Editing a minibinder against an Actinomadura DUF5753 domain-containing protein

Target sequence, possibly one domain of the protein: MSAATKTATAKTCPAWCAGDHADSADYRHHQGRGITPTFGLYASISWSEPLTATARAMDAGPKVFFKVGDGSLSLTAQQATDLAEVMEELERDDAAGLLRDMVARIERAS

Starting binder, 66 residues: MPSKGHEELKEYAKEVLEKGTGPSKRVLNVVFKMYLSENVDSKKLDKKADKIIEKFKKFLESFKEN

The target site pairs strands carrying L41, V68, L73 and L75 with a helix running through Q79 to L90, followed by loop residues E91 and R92. Binder helix 2 lies mainly against the strands, while helix 3 follows the target helix. All structures and binding outcomes here are computed, not measured.

Edited positions belong to the binder. Each step is compared with the current lead, initially the starting design, which stays unless a replacement is stated.

Q: Should I expect K44->A to leave binding intact, or change it?

A: Leave it about intact, by prediction. K44 in helix 3 forms a salt bridge with target E91, while alanine makes no steady contact. The bridge seems dispensable, perhaps because binder K48 also pairs with E91.

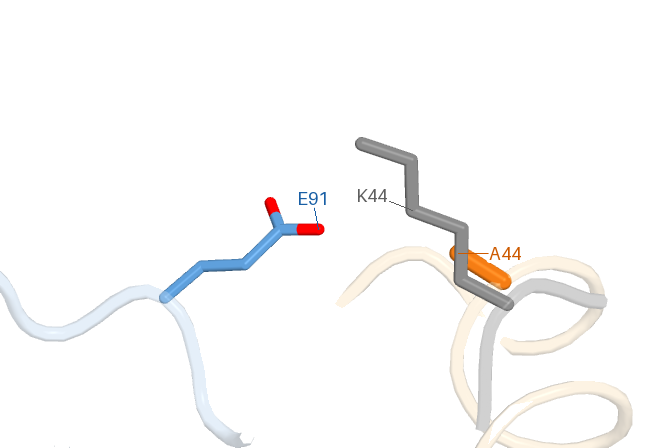
K44->A near target E91, with the old side chain gray, the new one orange and target residues blue. Dashes in these pictures mark polar contacts in a single prediction; the discussion ignores those that don't recur across predictions.

Q: Does the Y35->F variant bind less or more avidly than the current lead?

A: Far more avidly, the prediction says, and it becomes the current lead. Either ring, on helix 2, only grazes target L90. Elsewhere, binder V40 gains packing on target L90 and E91, and binder F56 on target V86, though some contacts, including binder K33's bridge to target D70, go. Removing the hydroxyl may let these nonpolar surfaces settle together.

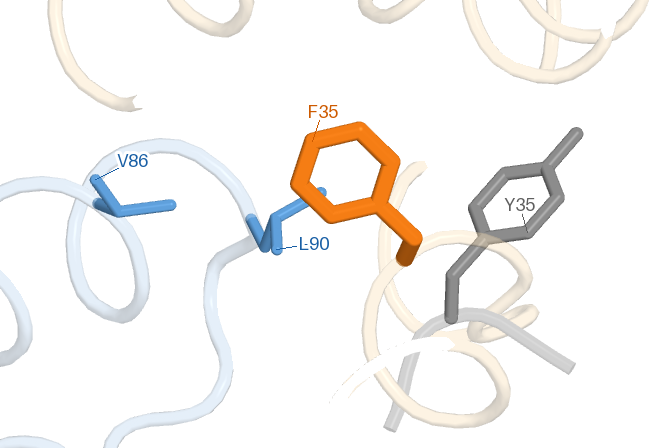
Y35->F with target V86 and L90.

Q: Does I52->L improve recognition of the target?

A: No, predicted recognition worsens greatly. Both side chains pack from helix 3 against target E89 and L90, but binder V40 and K48 lose packing. Leucine branches farther from the backbone, which may unsettle its neighbors.

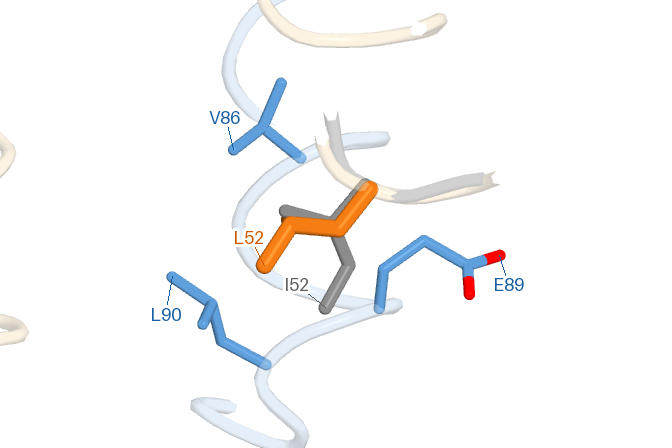
I52->L with target V86, E89 and L90.

Q: Does F59->L enhance binding?

A: No, it reduces modelled binding. F59 in helix 3 lies against target L75, Q79, D82 and L83. Leucine stays hydrophobic but no longer reaches L75, suggesting that the ring's reach matters.

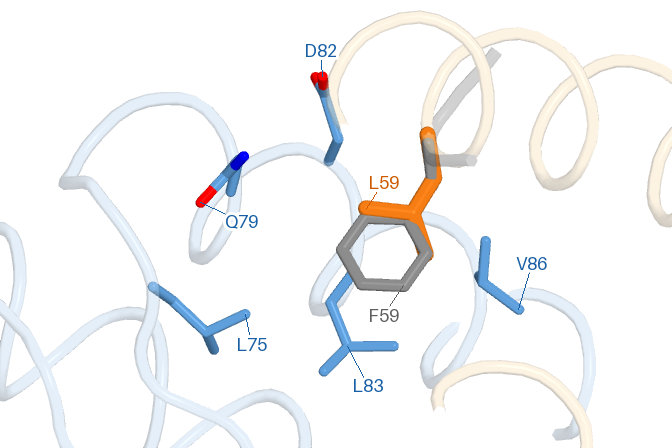
F59->L with target L75, Q79, D82 and L83.

Q: Would the V30->K variant bind more weakly or more strongly?

A: Far more weakly, by prediction. V30 in helix 2 nestles against target V68, G71, S72 and L73. Lysine keeps only L73, and the binder shifts position. A long, charged chain probably cannot fit this close, uncharged patch.

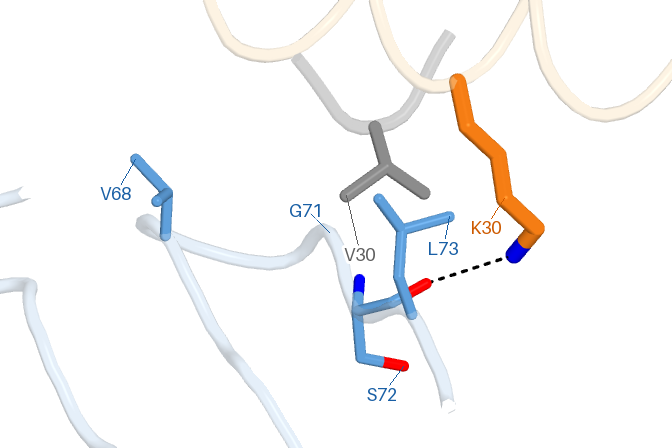
V30->K with target V68, G71, S72 and L73.

Q: Should I expect F63->I to preserve binding, or change it?

A: Change it, much for the worse in the model. F63, late in helix 3, covers target L75 and Q79. Isoleucine loses L75, and neighboring binder S62 loses its hydrogen bond to Q79. The shorter side chain apparently cannot span strand and helix.

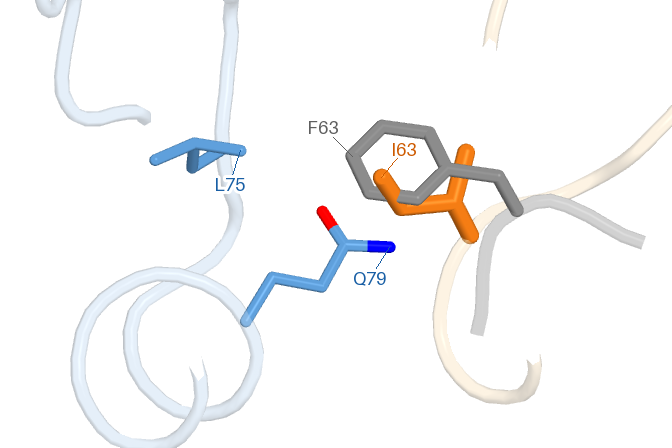
F63->I with target L75 and Q79.

Q: Does the F59->H variant bind less or more avidly?

A: Far less avidly, as modelled. No reliable bound arrangement emerges, so the new contacts are unknown. Histidine's smaller, polar ring plausibly suits target L75 and L83 poorly.

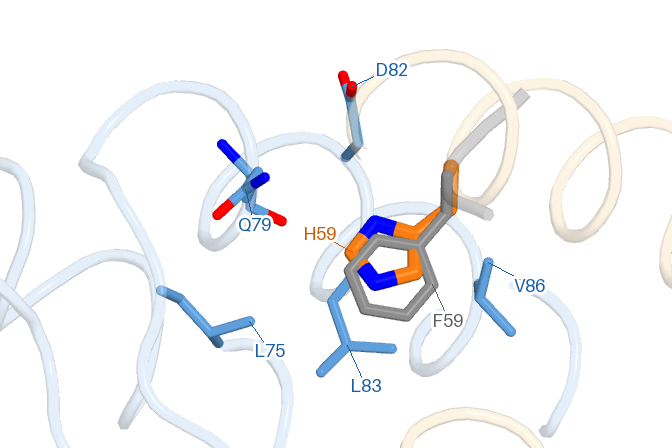
F59->H with target L75, Q79, D82 and L83.

Q: Does V40->A improve recognition?

A: No, computed recognition worsens. From the loop between helices 2 and 3, V40 rests on target L90 and E91. Alanine holds neither contact, suggesting that valine's extra nonpolar bulk is useful here.

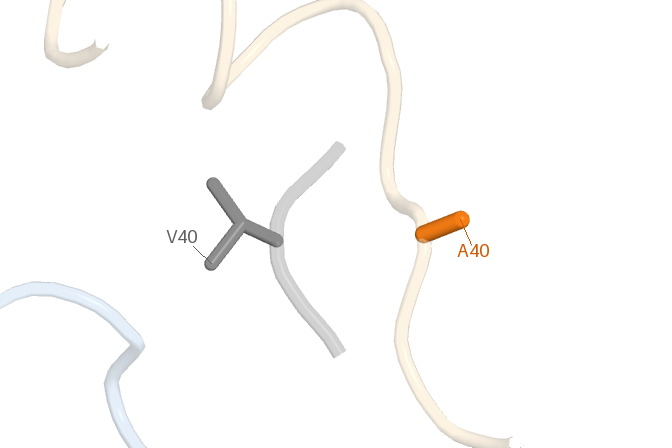
V40->A, with the old binder laid onto the new pose and no target residue close enough to draw.

Q: Does R26->L enhance binding?

A: No, predicted binding falls sharply. R26 in helix 2 brushes target S72 and L73, and leucine brushes only L73. Binder V30, M34 and V40 each lose some packing. Arginine's faint contacts hardly explain so large an effect.

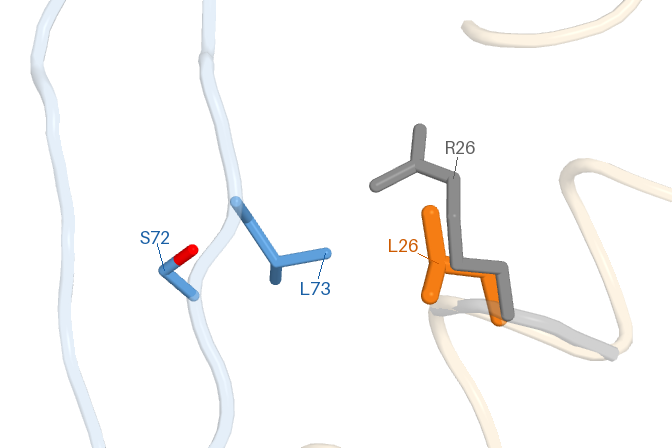
R26->L with target S72 and L73.

Q: Would the P2->D variant bind more weakly or more strongly?

A: Probably neither, since the predictions are roughly equal. Neither residue in this N-terminal loop touches the target steadily, so the added charge likely goes unfelt.

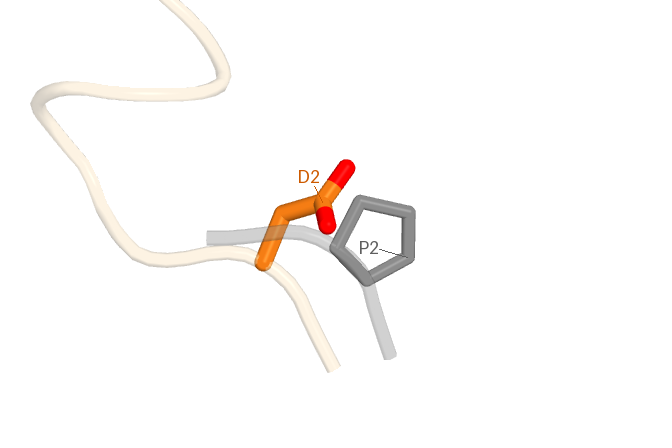
P2->D, with no target residue close enough to draw.

Q: Should I expect F59->Y to leave binding intact, or change it?

A: Change it, with a large predicted loss. Tyrosine adds a hydrogen bond to the backbone of target Q79 and keeps D82 and L83, but loses L75. Accommodating the hydroxyl may pull the ring off that leucine, a cost the new bond does not seem to repay.

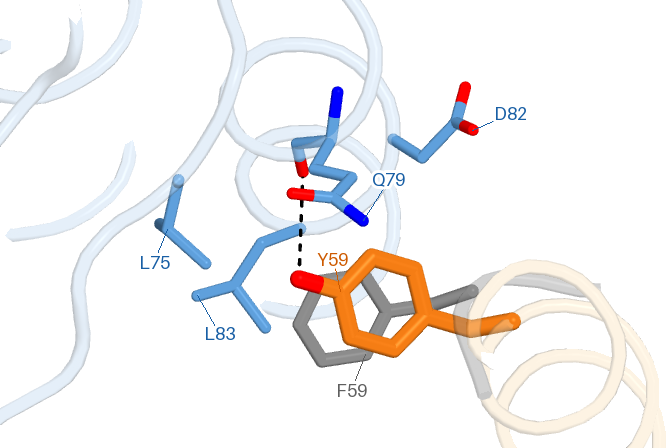
F59->Y with target L75, Q79, D82 and L83.

Q: Does the F35->H variant bind less or more avidly?

A: Far less avidly, in the model. Histidine sits more firmly on target L90 than phenylalanine does, yet binder V40 loses L90 and E91. As with tyrosine, a polar group here may disturb the surrounding packing.

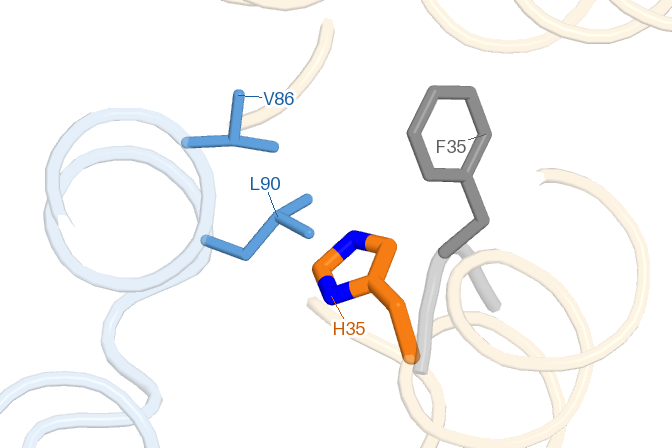
F35->H with target V86 and L90.

Q: Does F59->A improve recognition?

A: No, predicted recognition is far poorer. Of the ring's target partners, alanine keeps only D82, giving up L75, Q79 and L83. This probably leaves a hydrophobic hollow unfilled.

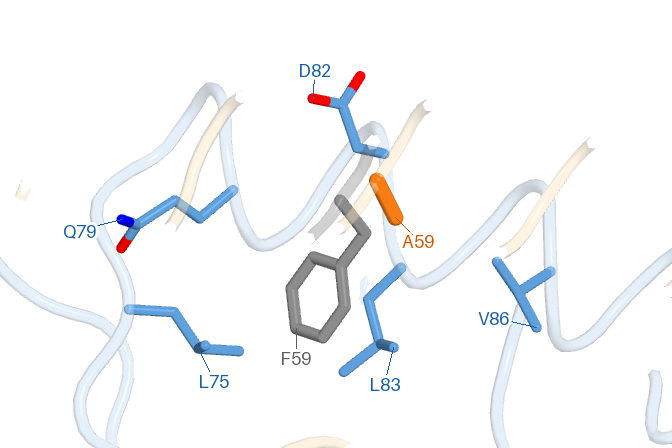
F59->A with target L75, Q79, D82 and L83.

Q: Does F35->Q enhance binding?

A: No, it greatly reduces computed binding. Glutamine also just skims target L90, but binder V30 loses target S72 and L73, and binder V40 loses L90. Tyrosine, histidine and glutamine all trail phenylalanine, suggesting that a wholly nonpolar ring supports the binder's shape here.

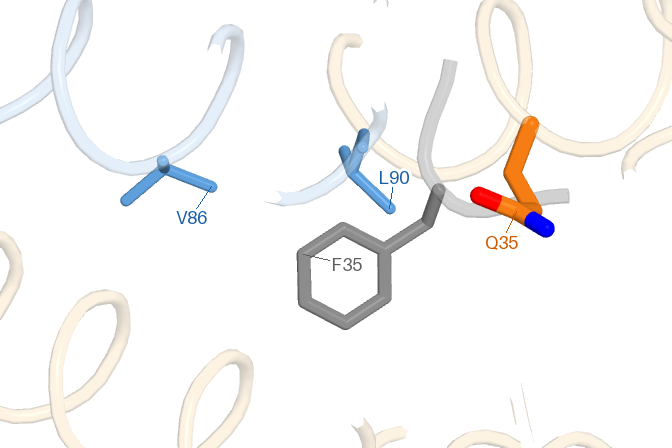
F35->Q with target V86 and L90.

Q: Would the V31->I variant bind more weakly or more strongly?

A: More weakly, the model suggests. V31 in helix 2 lightly touches target L73, and isoleucine also grazes M87. Binder V30, M34 and V40 lose some packing, so the extra carbon may prop the surfaces apart.

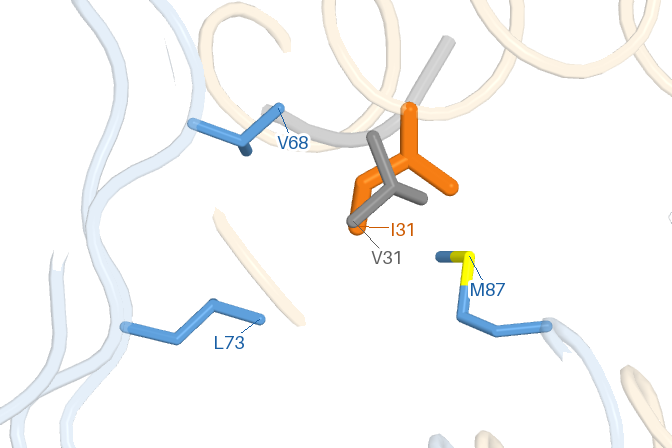
V31->I with target V68, L73 and M87.

Q: Should I expect V30->L to preserve binding, or change it?

A: Change it, much for the worse by prediction. Leucine keeps target V68, G71 and L73 but loses S72, and binder F63 comes off target L75. Since lysine also fares badly, this spot seems to limit size, even for a nonpolar residue.

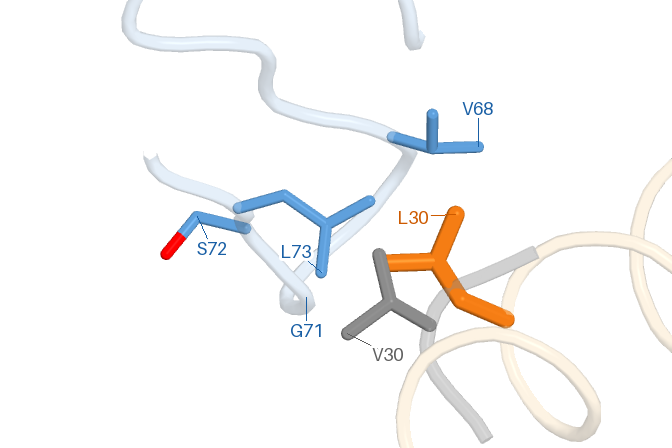
V30->L with target V68, G71, S72 and L73.

Q: Does the F56->H variant bind less or more avidly?

A: Far less avidly, as computed. F56 in helix 3 packs against target V86, which histidine scarcely reaches. Binder V40 and K48 also lose packing. A polar ring is probably a poor partner for valine's methyl groups.

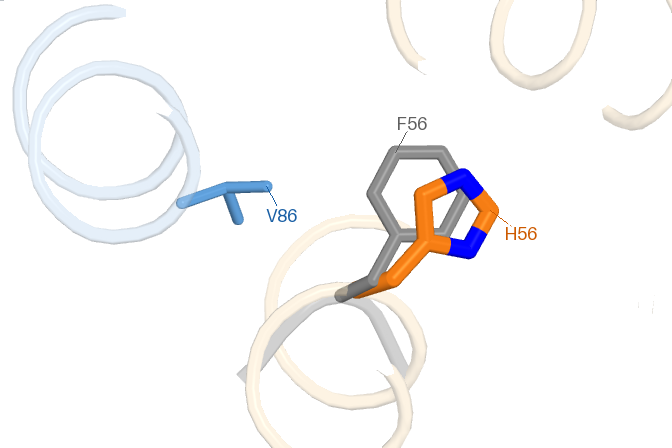
F56->H with target V86.

Q: Does P23->S improve recognition?

A: Yes, predicted recognition improves, and this variant becomes the current lead. Neither residue, early in helix 2, contacts the target steadily, but binder R26 gains a hydrogen bond to the backbone of target S72. Replacing the rigid proline may let the helix adjust enough to place that arginine.

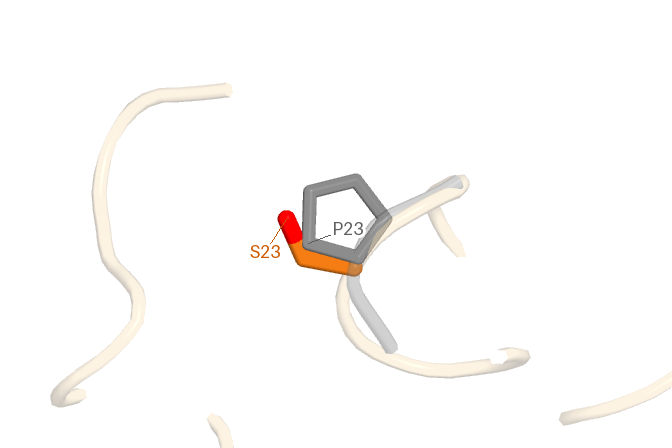
P23->S, with no target residue close enough to draw.

Q: Does I52->L enhance binding now that the current lead carries S23?

A: No, modelled binding again drops steeply. Leucine adds target V86 to E89 and L90, but binder K48 loses its packing and salt bridge with E89, and binder V40 loses target E91. Isoleucine's shape seems to suit its neighbors better in both backgrounds.

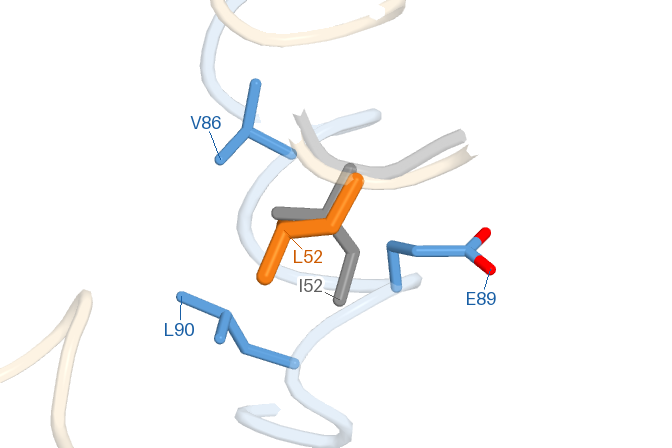
I52->L with target V86, E89 and L90.

The best design overall carries P23->S/Y35->F. It is predicted to bind far better than the start, with a confidently modelled interface.

Final binder: MPSKGHEELKEYAKEVLEKGTGSSKRVLNVVFKMFLSENVDSKKLDKKADKIIEKFKKFLESFKEN

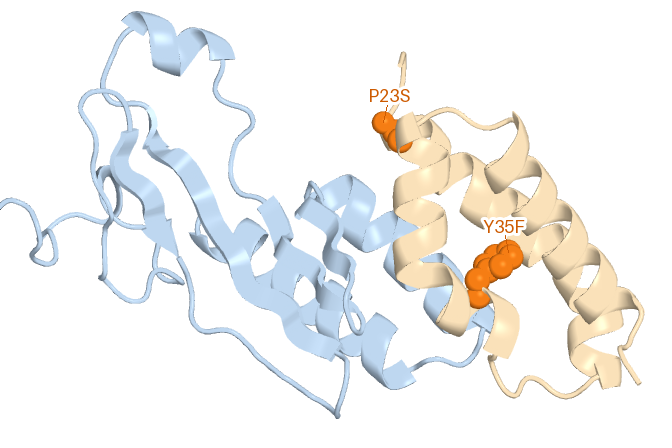
The final complex, with the target pale blue, the binder pale orange and the side chains changed by P23->S/Y35->F as orange spheres.

For this target, the predictions favor closely fitted nonpolar side chains. Along the strands, the binder does best with compact valines at 30 and 31. Phenylalanines at 59 and 63 span target L75 and Q79, another at 56 covers target V86, and I52 and V40 meet target L90. Behind these contacts, the predictions favor phenylalanine at 35 and serine at 23, with arginine at 26 reaching the backbone of target S72.

Binder M34 lies on target L41, V68, M87 and R92, and binder K48, K51 and K55 pair with the target's acidic E85, E89 and E91, though no step edits these positions. The lysine at 44 appears optional, and position 2 tolerates aspartate.

The predictions argue against polar groups at 35, 56 and 59, extra bulk at 30 and 31, smaller side chains at 40, 59 and 63, and leucine at 26 or 52. A new local contact is no guarantee of progress: variants predicted to bind worse repeatedly lose V40's packing on target L90 or E91, even when the edit lies elsewhere.